# Shaping a minibinder for a cold-shock domain protein

The target was a flowering-plant protein containing a cold-shock domain.

Target sequence: MSSRLTGKVRWFNDQKGYGFITPDDGSVELFVHQSEIQTNGFRSLAEGESVEYQIEIDNNGRSRAVSVTGPNGASVQGTKRDNDGGYEHGDLSNL

Starting binder, 82 residues: DNYLVGELTYEFYDENGRIVATIKVEAYVDERRNVEVNLRAYGEATEEMVYDVIYDVHQMLVKRYPDYRYEFDVEYEDEEEQ

This is the structural model for those sequences.
């Protein structure tokens, strides 16, 4: 599946490394694990931030967001501004 | 100020029908639009089992409490009983 979908982060627990995304089209909430977050910095998501993703459905019919980025493939905003503070920087330490 | 709005128990079985893990869920809401969900995981509970339970519980709660703030807490416990 090559299409990218859009949504907003409902909540994300930085310590536990998971949360949920509300799709913009009003479909079911999507579970998101920190391993799917595309960023050069700390893997987190900020409540309310806009994201793009693809959906994977597991063997039990549960929907997860994968390959999660910010708009237009950008790094997510996250809850920390260590290396995503609006500037692209190629030497991020948290990779 | 919070009150219990849901209790669920999830049991996970092996191929012989024996329980290998149990996840007990308590969900609370308060007057400030917070939903707190406590998961207690017993036995050989895996993170994937926990994530599956979180997914199911969240889907059920978000329909009734759509504009609430959510907090899930997970504790892995020693055996509940022998």
């Amino acid at each position: 599946m090559s299409s990218r979908l859009t949504g907003k982060v409902r909540w994300f627990n930085d310590q536990k490394g998971y949360g949920f995304i509300t799709p913009d089209d009003g479909s079911v909430e999507l579970f998101v694990h920190q391993s799917e977050i595309q960023t050069n910095g700390f893997r987190s998501l900020a409540e309310g931030e806009s994201v793009e993703y693809q959906i994977e459905i597991d063997n039990n019919g549960r929907s997860r967001a994968v390959s999660v980025t910010g708009p237009n493939g950008a790094s997510v905003q996250g809850t920390k501004r260590d290396n995503d503070g609006g500037y692209e920087h190629g030497d991020l330490s948290n990779l | 100020d919070n009150y219990l709005v849901g209790e669920l128990t999830y049991e996970f079985y092996d191929e012989n029908g024996r329980i290998v893990a149990t996840i007990k869920v308590e969900a609370y809401v308060d007057e400030r639009r917070n939903v707190e969900v406590n998961l207690r995981a017993y036995g050989e509970a895996t993170e994937e089992m926990v994530y599956d339970v979180i997914y199911d519980v969240h889907q059920m709660l978000v329909k009734r409490y759509p504009d609430y703030r959510y907090e899930f807490d997970v504790e892995y416990e020693d055996e509940e009983e022998q």

The site lay mainly on the target's β-strands, where Trp11, Tyr18, Phe20, Phe31 and His33 formed an aromatic patch, accompanied by charged residues such as Arg10, Lys16, Glu29, Arg62 and Arg64. The binder faced it with a helix and its fourth strand. Each step started from the best design so far. All structures, and all judgments of whether binding rose, fell or held, were computed rather than measured.

## 1. Y76R

With Y76R, predicted binding got better. Tyr76, on the binder's fourth strand, had made no lasting contact. Arginine reached the target's C-terminal tail, hydrogen-bonding to the Asn94 backbone and resting against Leu95, which may explain the gain. Binder His58 also acquired a hydrogen bond to target Glu29. The mutation was kept.

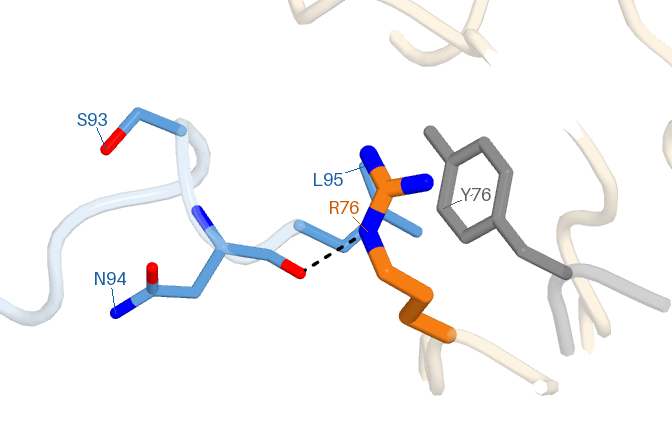
Y76R, with the old side chain gray, the new one orange, and target Ser93, Asn94 and Leu95 blue. These views use one predicted model apiece and draw its polar contacts as dashes; the text follows the consensus of the predictions, so the two can differ.

## 2. I54M, Q59E and F72I

With I54M, Q59E and F72I in place, expected binding was far weaker, and the set was dropped. On the helix, Met54 retained target Tyr18 and Phe20 but lost Trp11, which Ile72 still touched. Glu59 lost glutamine's hydrogen bond to the target's Glu29 backbone, plausibly because a carboxylate cannot donate one. The three effects could not be separated.

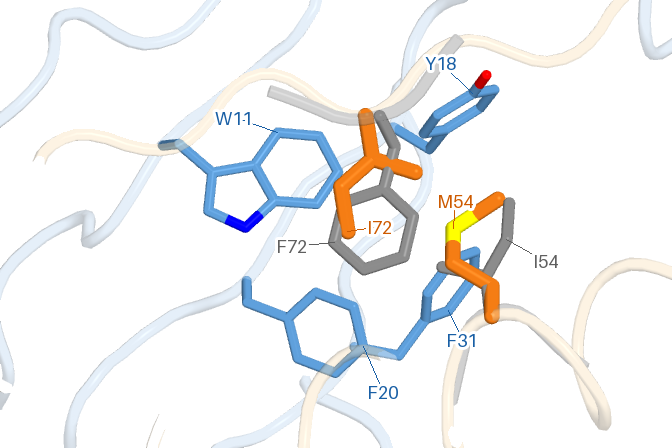
I54M and F72I beside target Trp11, Tyr18, Phe20 and Phe31.

## 3. E48Q, D52A and F72G

Mutated by E48Q, D52A and F72G, the binder was predicted to bind less strongly, so none was retained. Neutralizing the two helix acids removed their salt bridges to target Arg64 and Arg62, while glycine left no side chain to lie against target Trp11. Either kind of loss could have contributed.

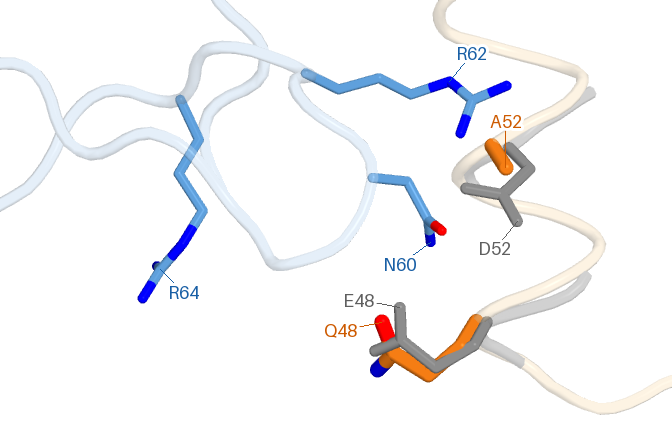
D52A and E48Q with target Asn60, Arg62 and Arg64.

## 4. R69K

According to the structural model, R69K left binding about the same. Arg69, on the fourth strand, had formed a salt bridge with the target's Glu47, which the shorter lysine only grazed. That bridge apparently mattered little. The best design so far kept its arginine.

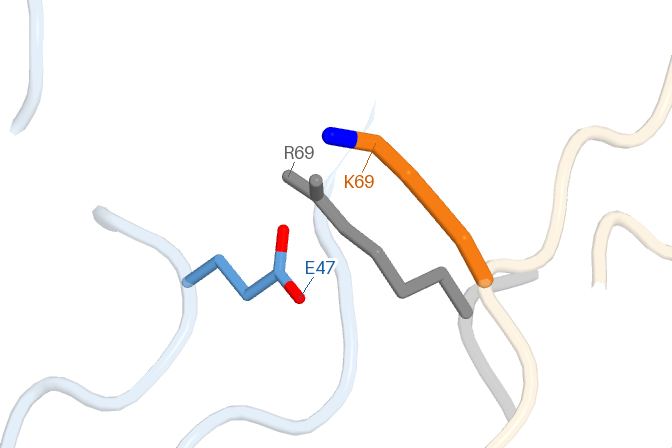
R69K near target Glu47.

## 5. E47R, V62A and R69K

When it came to E47R, V62A and R69K, predicted binding got worse, and the set was discarded. The binder's own Glu47, on the helix, had hydrogen-bonded to the target backbone at Leu92 and Ser93, whereas arginine merely brushed the tail. Ala62 scarcely reached target Arg10 and Glu29, against which valine had rested. Since R69K alone had changed little, the helix mutations were the likelier causes.

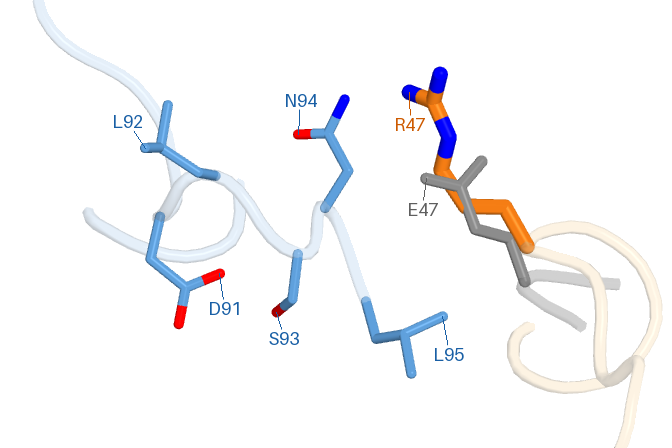
E47R beside the target's Asp91 through Leu95.

## 6. E47V, V50I and Y51V

Carrying E47V, V50I and Y51V, the binder was expected to bind far worse, and these helix mutations were dropped. Binder Tyr51 had touched target Tyr18, Phe31, His33 and Leu92, with a hydrogen bond to His33. Valine reached only Phe31, probably too small to span the patch. Positions 47 and 50 also gave up interactions with the tail, so the cost could have been shared.

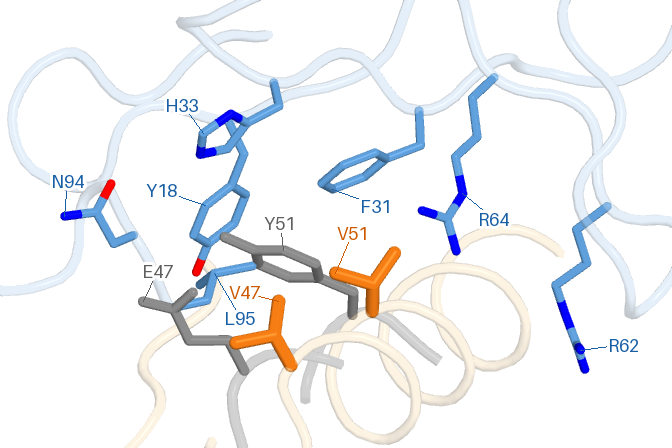
Y51V and E47V with target Tyr18, Phe31, His33 and Leu95.

## 7. H58K

Changed by H58K alone, the binder was predicted to bind far less strongly, so histidine stayed. From the helix, its ring had nestled among target Trp11, Phe20 and Glu29, hydrogen-bonding to Trp11 and Glu29. The lysine variant could not be placed reliably on the target. A flexible, charged chain presumably could not replace a flat ring offering both packing and hydrogen bonds.

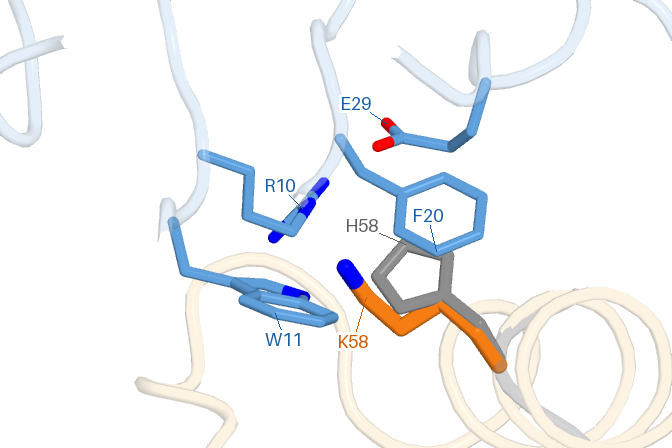
H58K laid onto the earlier design's pose, with target Arg10, Trp11, Phe20 and Glu29.

## 8. D52E, Q59N and F72M

In the model, D52E, Q59N and F72M decreased binding sharply and were set aside. Glu52 kept its charge but lost the salt bridge to target Arg62 and the hydrogen bond to Asn60, suggesting that length mattered. Asn59 and Met72 retained their partners, while binder Tyr51 exchanged target Tyr18 and His33 for Arg62 and Arg64. No single mutation could be blamed.

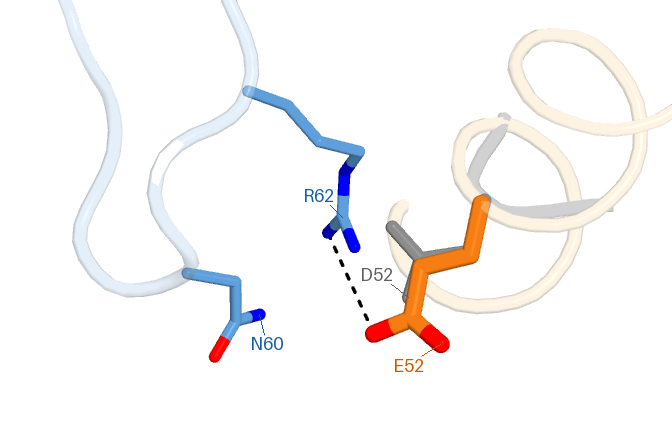
D52E beside target Asn60 and Arg62.

## 9. Q59N

As for Q59N by itself, predicted binding improved, and the mutation was carried forward. The shorter amide preserved the hydrogen bond to the target's Glu29 backbone and also settled against that residue, suggesting a snugger fit. Elsewhere, binder Asp73 gained a salt bridge to target Lys16, although binder His58 lost its hydrogen bond to Glu29. The preceding combination had thus concealed a useful mutation.

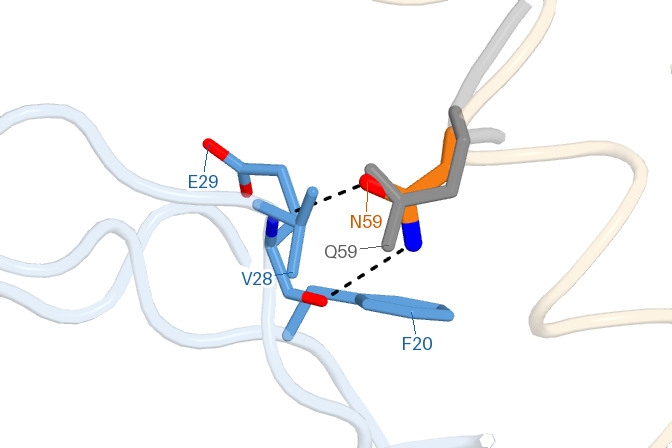
Q59N with target Phe20, Val28 and Glu29.

## 10. M60L, R69K and D73N

With M60L, R69K and D73N in place, the binder was expected to bind better, and all three joined the best design so far. Positions 60 and 69 had no stable target contact before or after. On the fourth strand, Asn73 replaced the salt bridge to target Lys16 with a hydrogen bond. These contacts did not readily explain the gain.

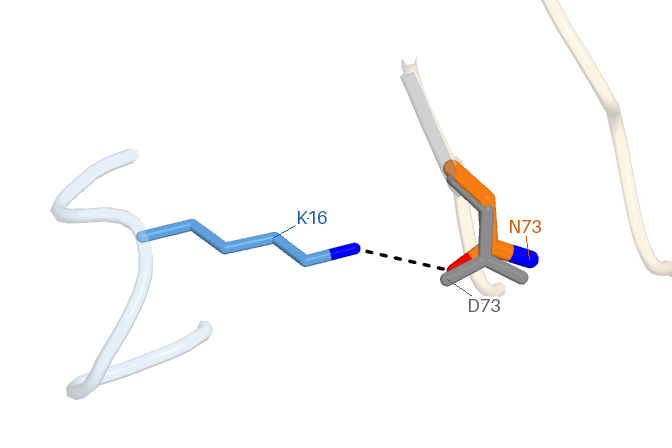
D73N next to target Lys16.

## 11. F72W

Given F72W, the binder was predicted to bind much less strongly, so phenylalanine remained. Tryptophan still met target Trp11, but its backbone hydrogen bond moved from target Lys16 to Asn13. The binder shifted, and its Tyr51 lost packing against target Tyr18 and His33. The larger ring may have pushed the helix out of register.

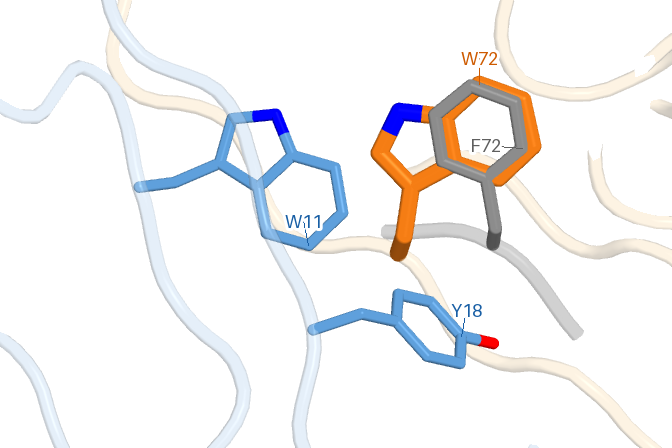
F72W beside target Trp11 and Tyr18.

## 12. T22I, N59Q and V62I

According to the model, T22I, N59Q and V62I decreased binding, and none was kept. Position 22, on the second strand, made no persistent contact. Gln59 gave up asparagine's packing against target Glu29, and Ile62 touched Glu29 instead of Arg10. Reversing step 9 probably contributed, though its effect was not isolated here.

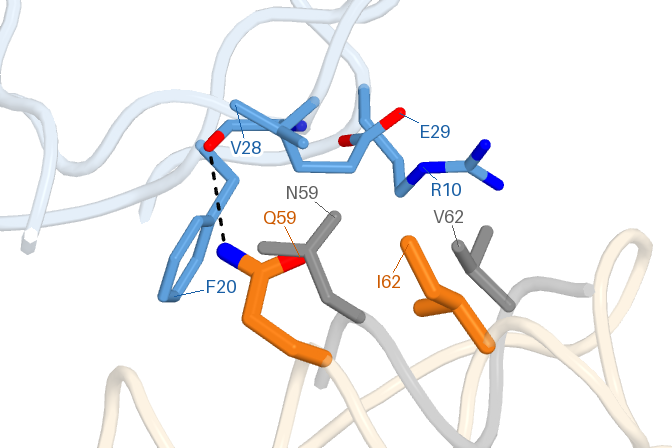
N59Q and V62I with target Arg10, Phe20, Val28 and Glu29.

## 13. Y55E

In the case of Y55E, predicted binding got far worse, and the mutation was rejected. Binder Tyr55, on the helix, had lain against target Arg62 and Ser63 and hydrogen-bonded to Ser63. Glutamate lost Ser63 but formed a salt bridge with target Arg64. It also sat against target Phe20 and Phe31, where shielding a charge from water was probably costly.

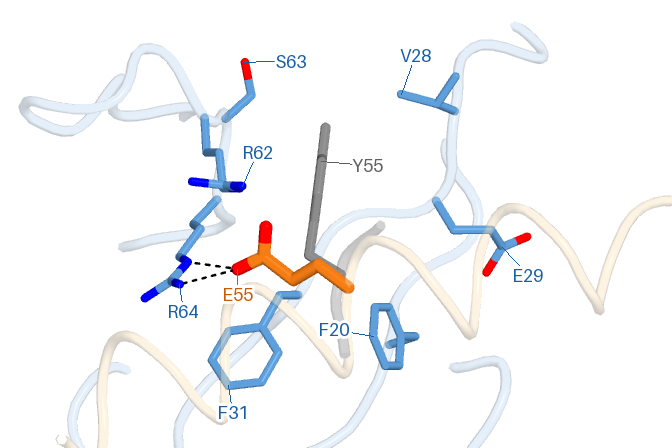
Y55E among target Phe20, Phe31, Arg62, Ser63 and Arg64.

## 14. D56P

With D56P in place, expected binding was much weaker, so aspartate was retained. Its salt bridge to target Arg62 vanished in the variant, and binder Asp52 and Tyr55 lost interactions too. Proline lacks the backbone NH that a helix uses for hydrogen bonding, so distortion may have compounded the loss of charge.

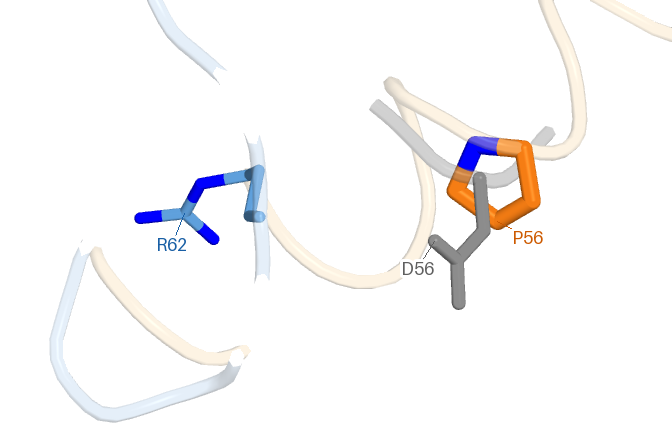
D56P near target Arg62.

## 15. Y55L

Mutated by Y55L, the binder was predicted to bind far less strongly, and tyrosine stayed. Leucine touched target Phe20 and Phe31 but left Arg62 and Ser63. Because an uncharged replacement also fared badly, the common problem with glutamate was probably the loss of tyrosine's ring and hydrogen bond.

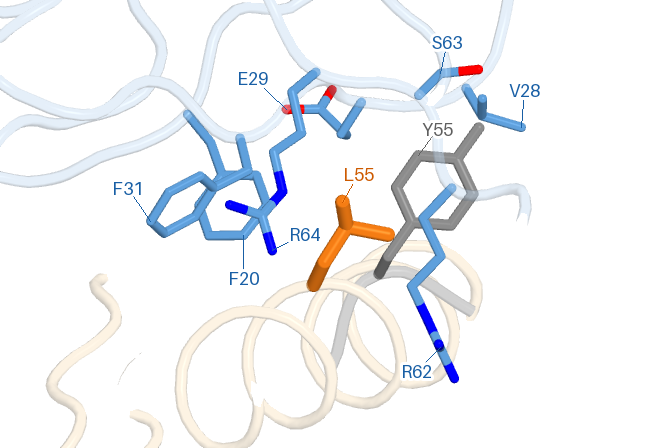
Y55L with target Phe20, Phe31, Arg62 and Ser63.

## 16. I54V

In the structural model, I54V decreased binding, and it was not adopted. Valine, one carbon smaller, kept target Phe20 but no longer reached Tyr18, and binder Asn73 lost its hydrogen bond to target Lys16. Isoleucine's extra reach seemed useful for covering both aromatic rings.

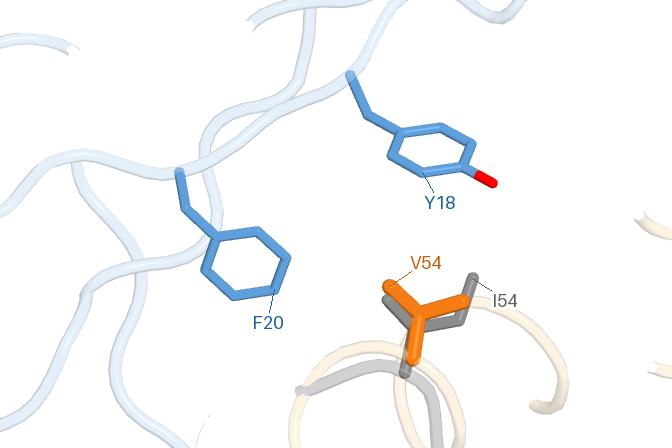
I54V beside target Tyr18 and Phe20.

## 17. E48T, Y55Q and V62L

When it came to E48T, Y55Q and V62L, predicted binding fell steeply, and the set was dropped. Thr48 could not maintain the salt bridge to target Arg64, and Gln55 met Phe20 and Phe31 instead of Arg62 and Ser63. Leu62 touched target Glu29, while binder Asn59 lost its hold there. Losing Tyr55 was a likely contributor, given the earlier single mutations.

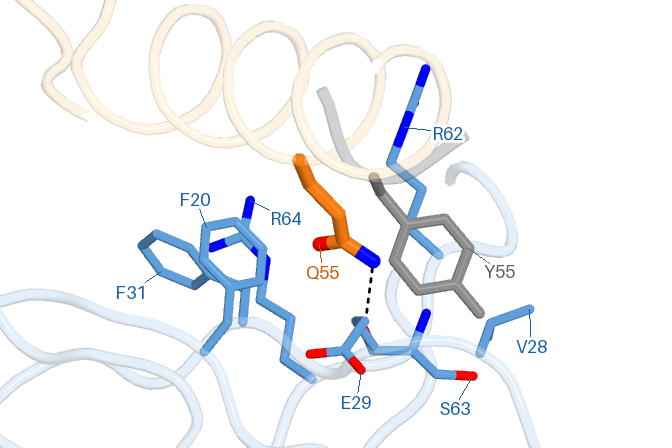
Y55Q among target Phe20, Phe31, Arg62 and Ser63.

## 18. R33K, D52Y and N73D

Bearing R33K, D52Y and N73D, the binder was expected to bind far worse, and all three were discarded. Position 33, on the third strand, had no regular target partner. Tyr52 hydrogen-bonded to target Arg62 but forfeited aspartate's salt bridges to Arg62 and Arg64, and Asp73 hardly reached target Lys16. Both losses plausibly contributed.

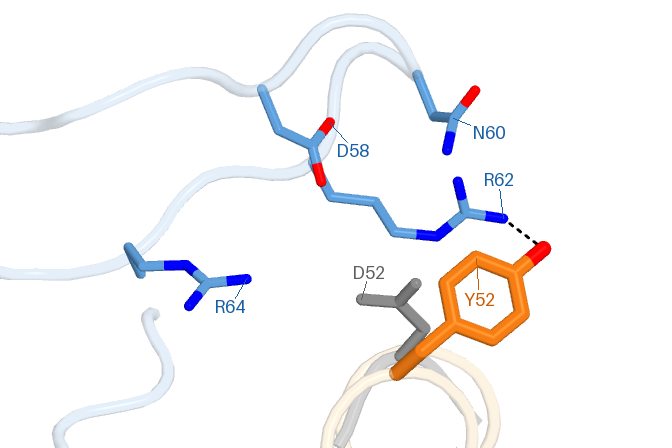
D52Y with target Asp58, Asn60, Arg62 and Arg64.

## 19. V62L

Changed by V62L alone, the binder was predicted to bind less strongly, so valine remained. Leucine kept target Arg10 and added Glu29, but binder Asn59, a helical turn away, stopped resting against Glu29. The bulkier side chain may have gained its contact at its neighbor's expense.

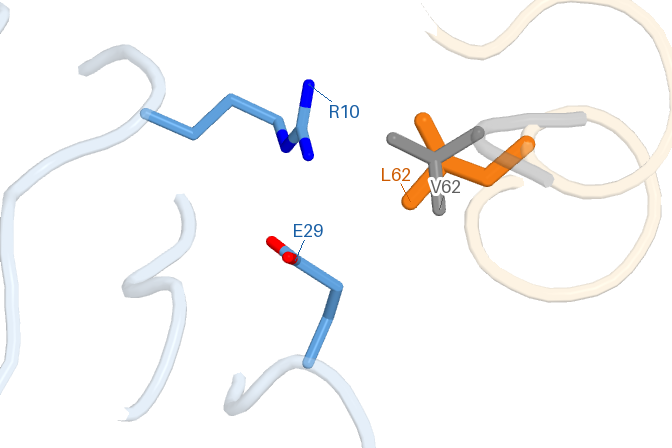
V62L beside target Arg10 and Glu29.

## The final design and what the target favored

The best design overall came from step 10 and carried Q59N, M60L, R69K, D73N and Y76R. Its predicted binding was far better than that of the starting binder, and its interface was modelled with confidence.

Final sequence: DNYLVGELTYEFYDENGRIVATIKVEAYVDERRNVEVNLRAYGEATEEMVYDVIYDVHNLLVKRYPDYKYEFNVEREDEEEQ

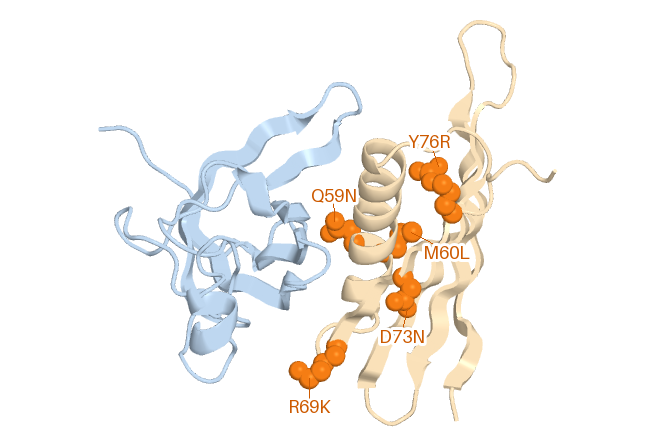
The final complex, with the target pale blue, the binder pale orange, and side chains differing from the start as orange spheres.

The predictions favored a binder that covered the target's aromatic patch with well-sized side chains: Tyr51, Ile54 and His58 on the helix, and Phe72 on the strand. They favored the acids Glu48, Asp52 and Asp56 opposite target Arg62 and Arg64, although that evidence came from combined mutations or a proline. Binder Tyr55 supplied a ring and a hydrogen bond at target Ser63, the short amide Asn59 suited target Glu29, and the compact Val62 suited target Arg10. Arginine was preferred to tyrosine at position 76, though its tail contacts did not persist in the final model.

The predictions disfavored replacing the rings at 55 and 58, putting proline at 56, shortening Ile54, and enlarging Val62 or Phe72. A new contact was seldom enough when an established one was lost in making it.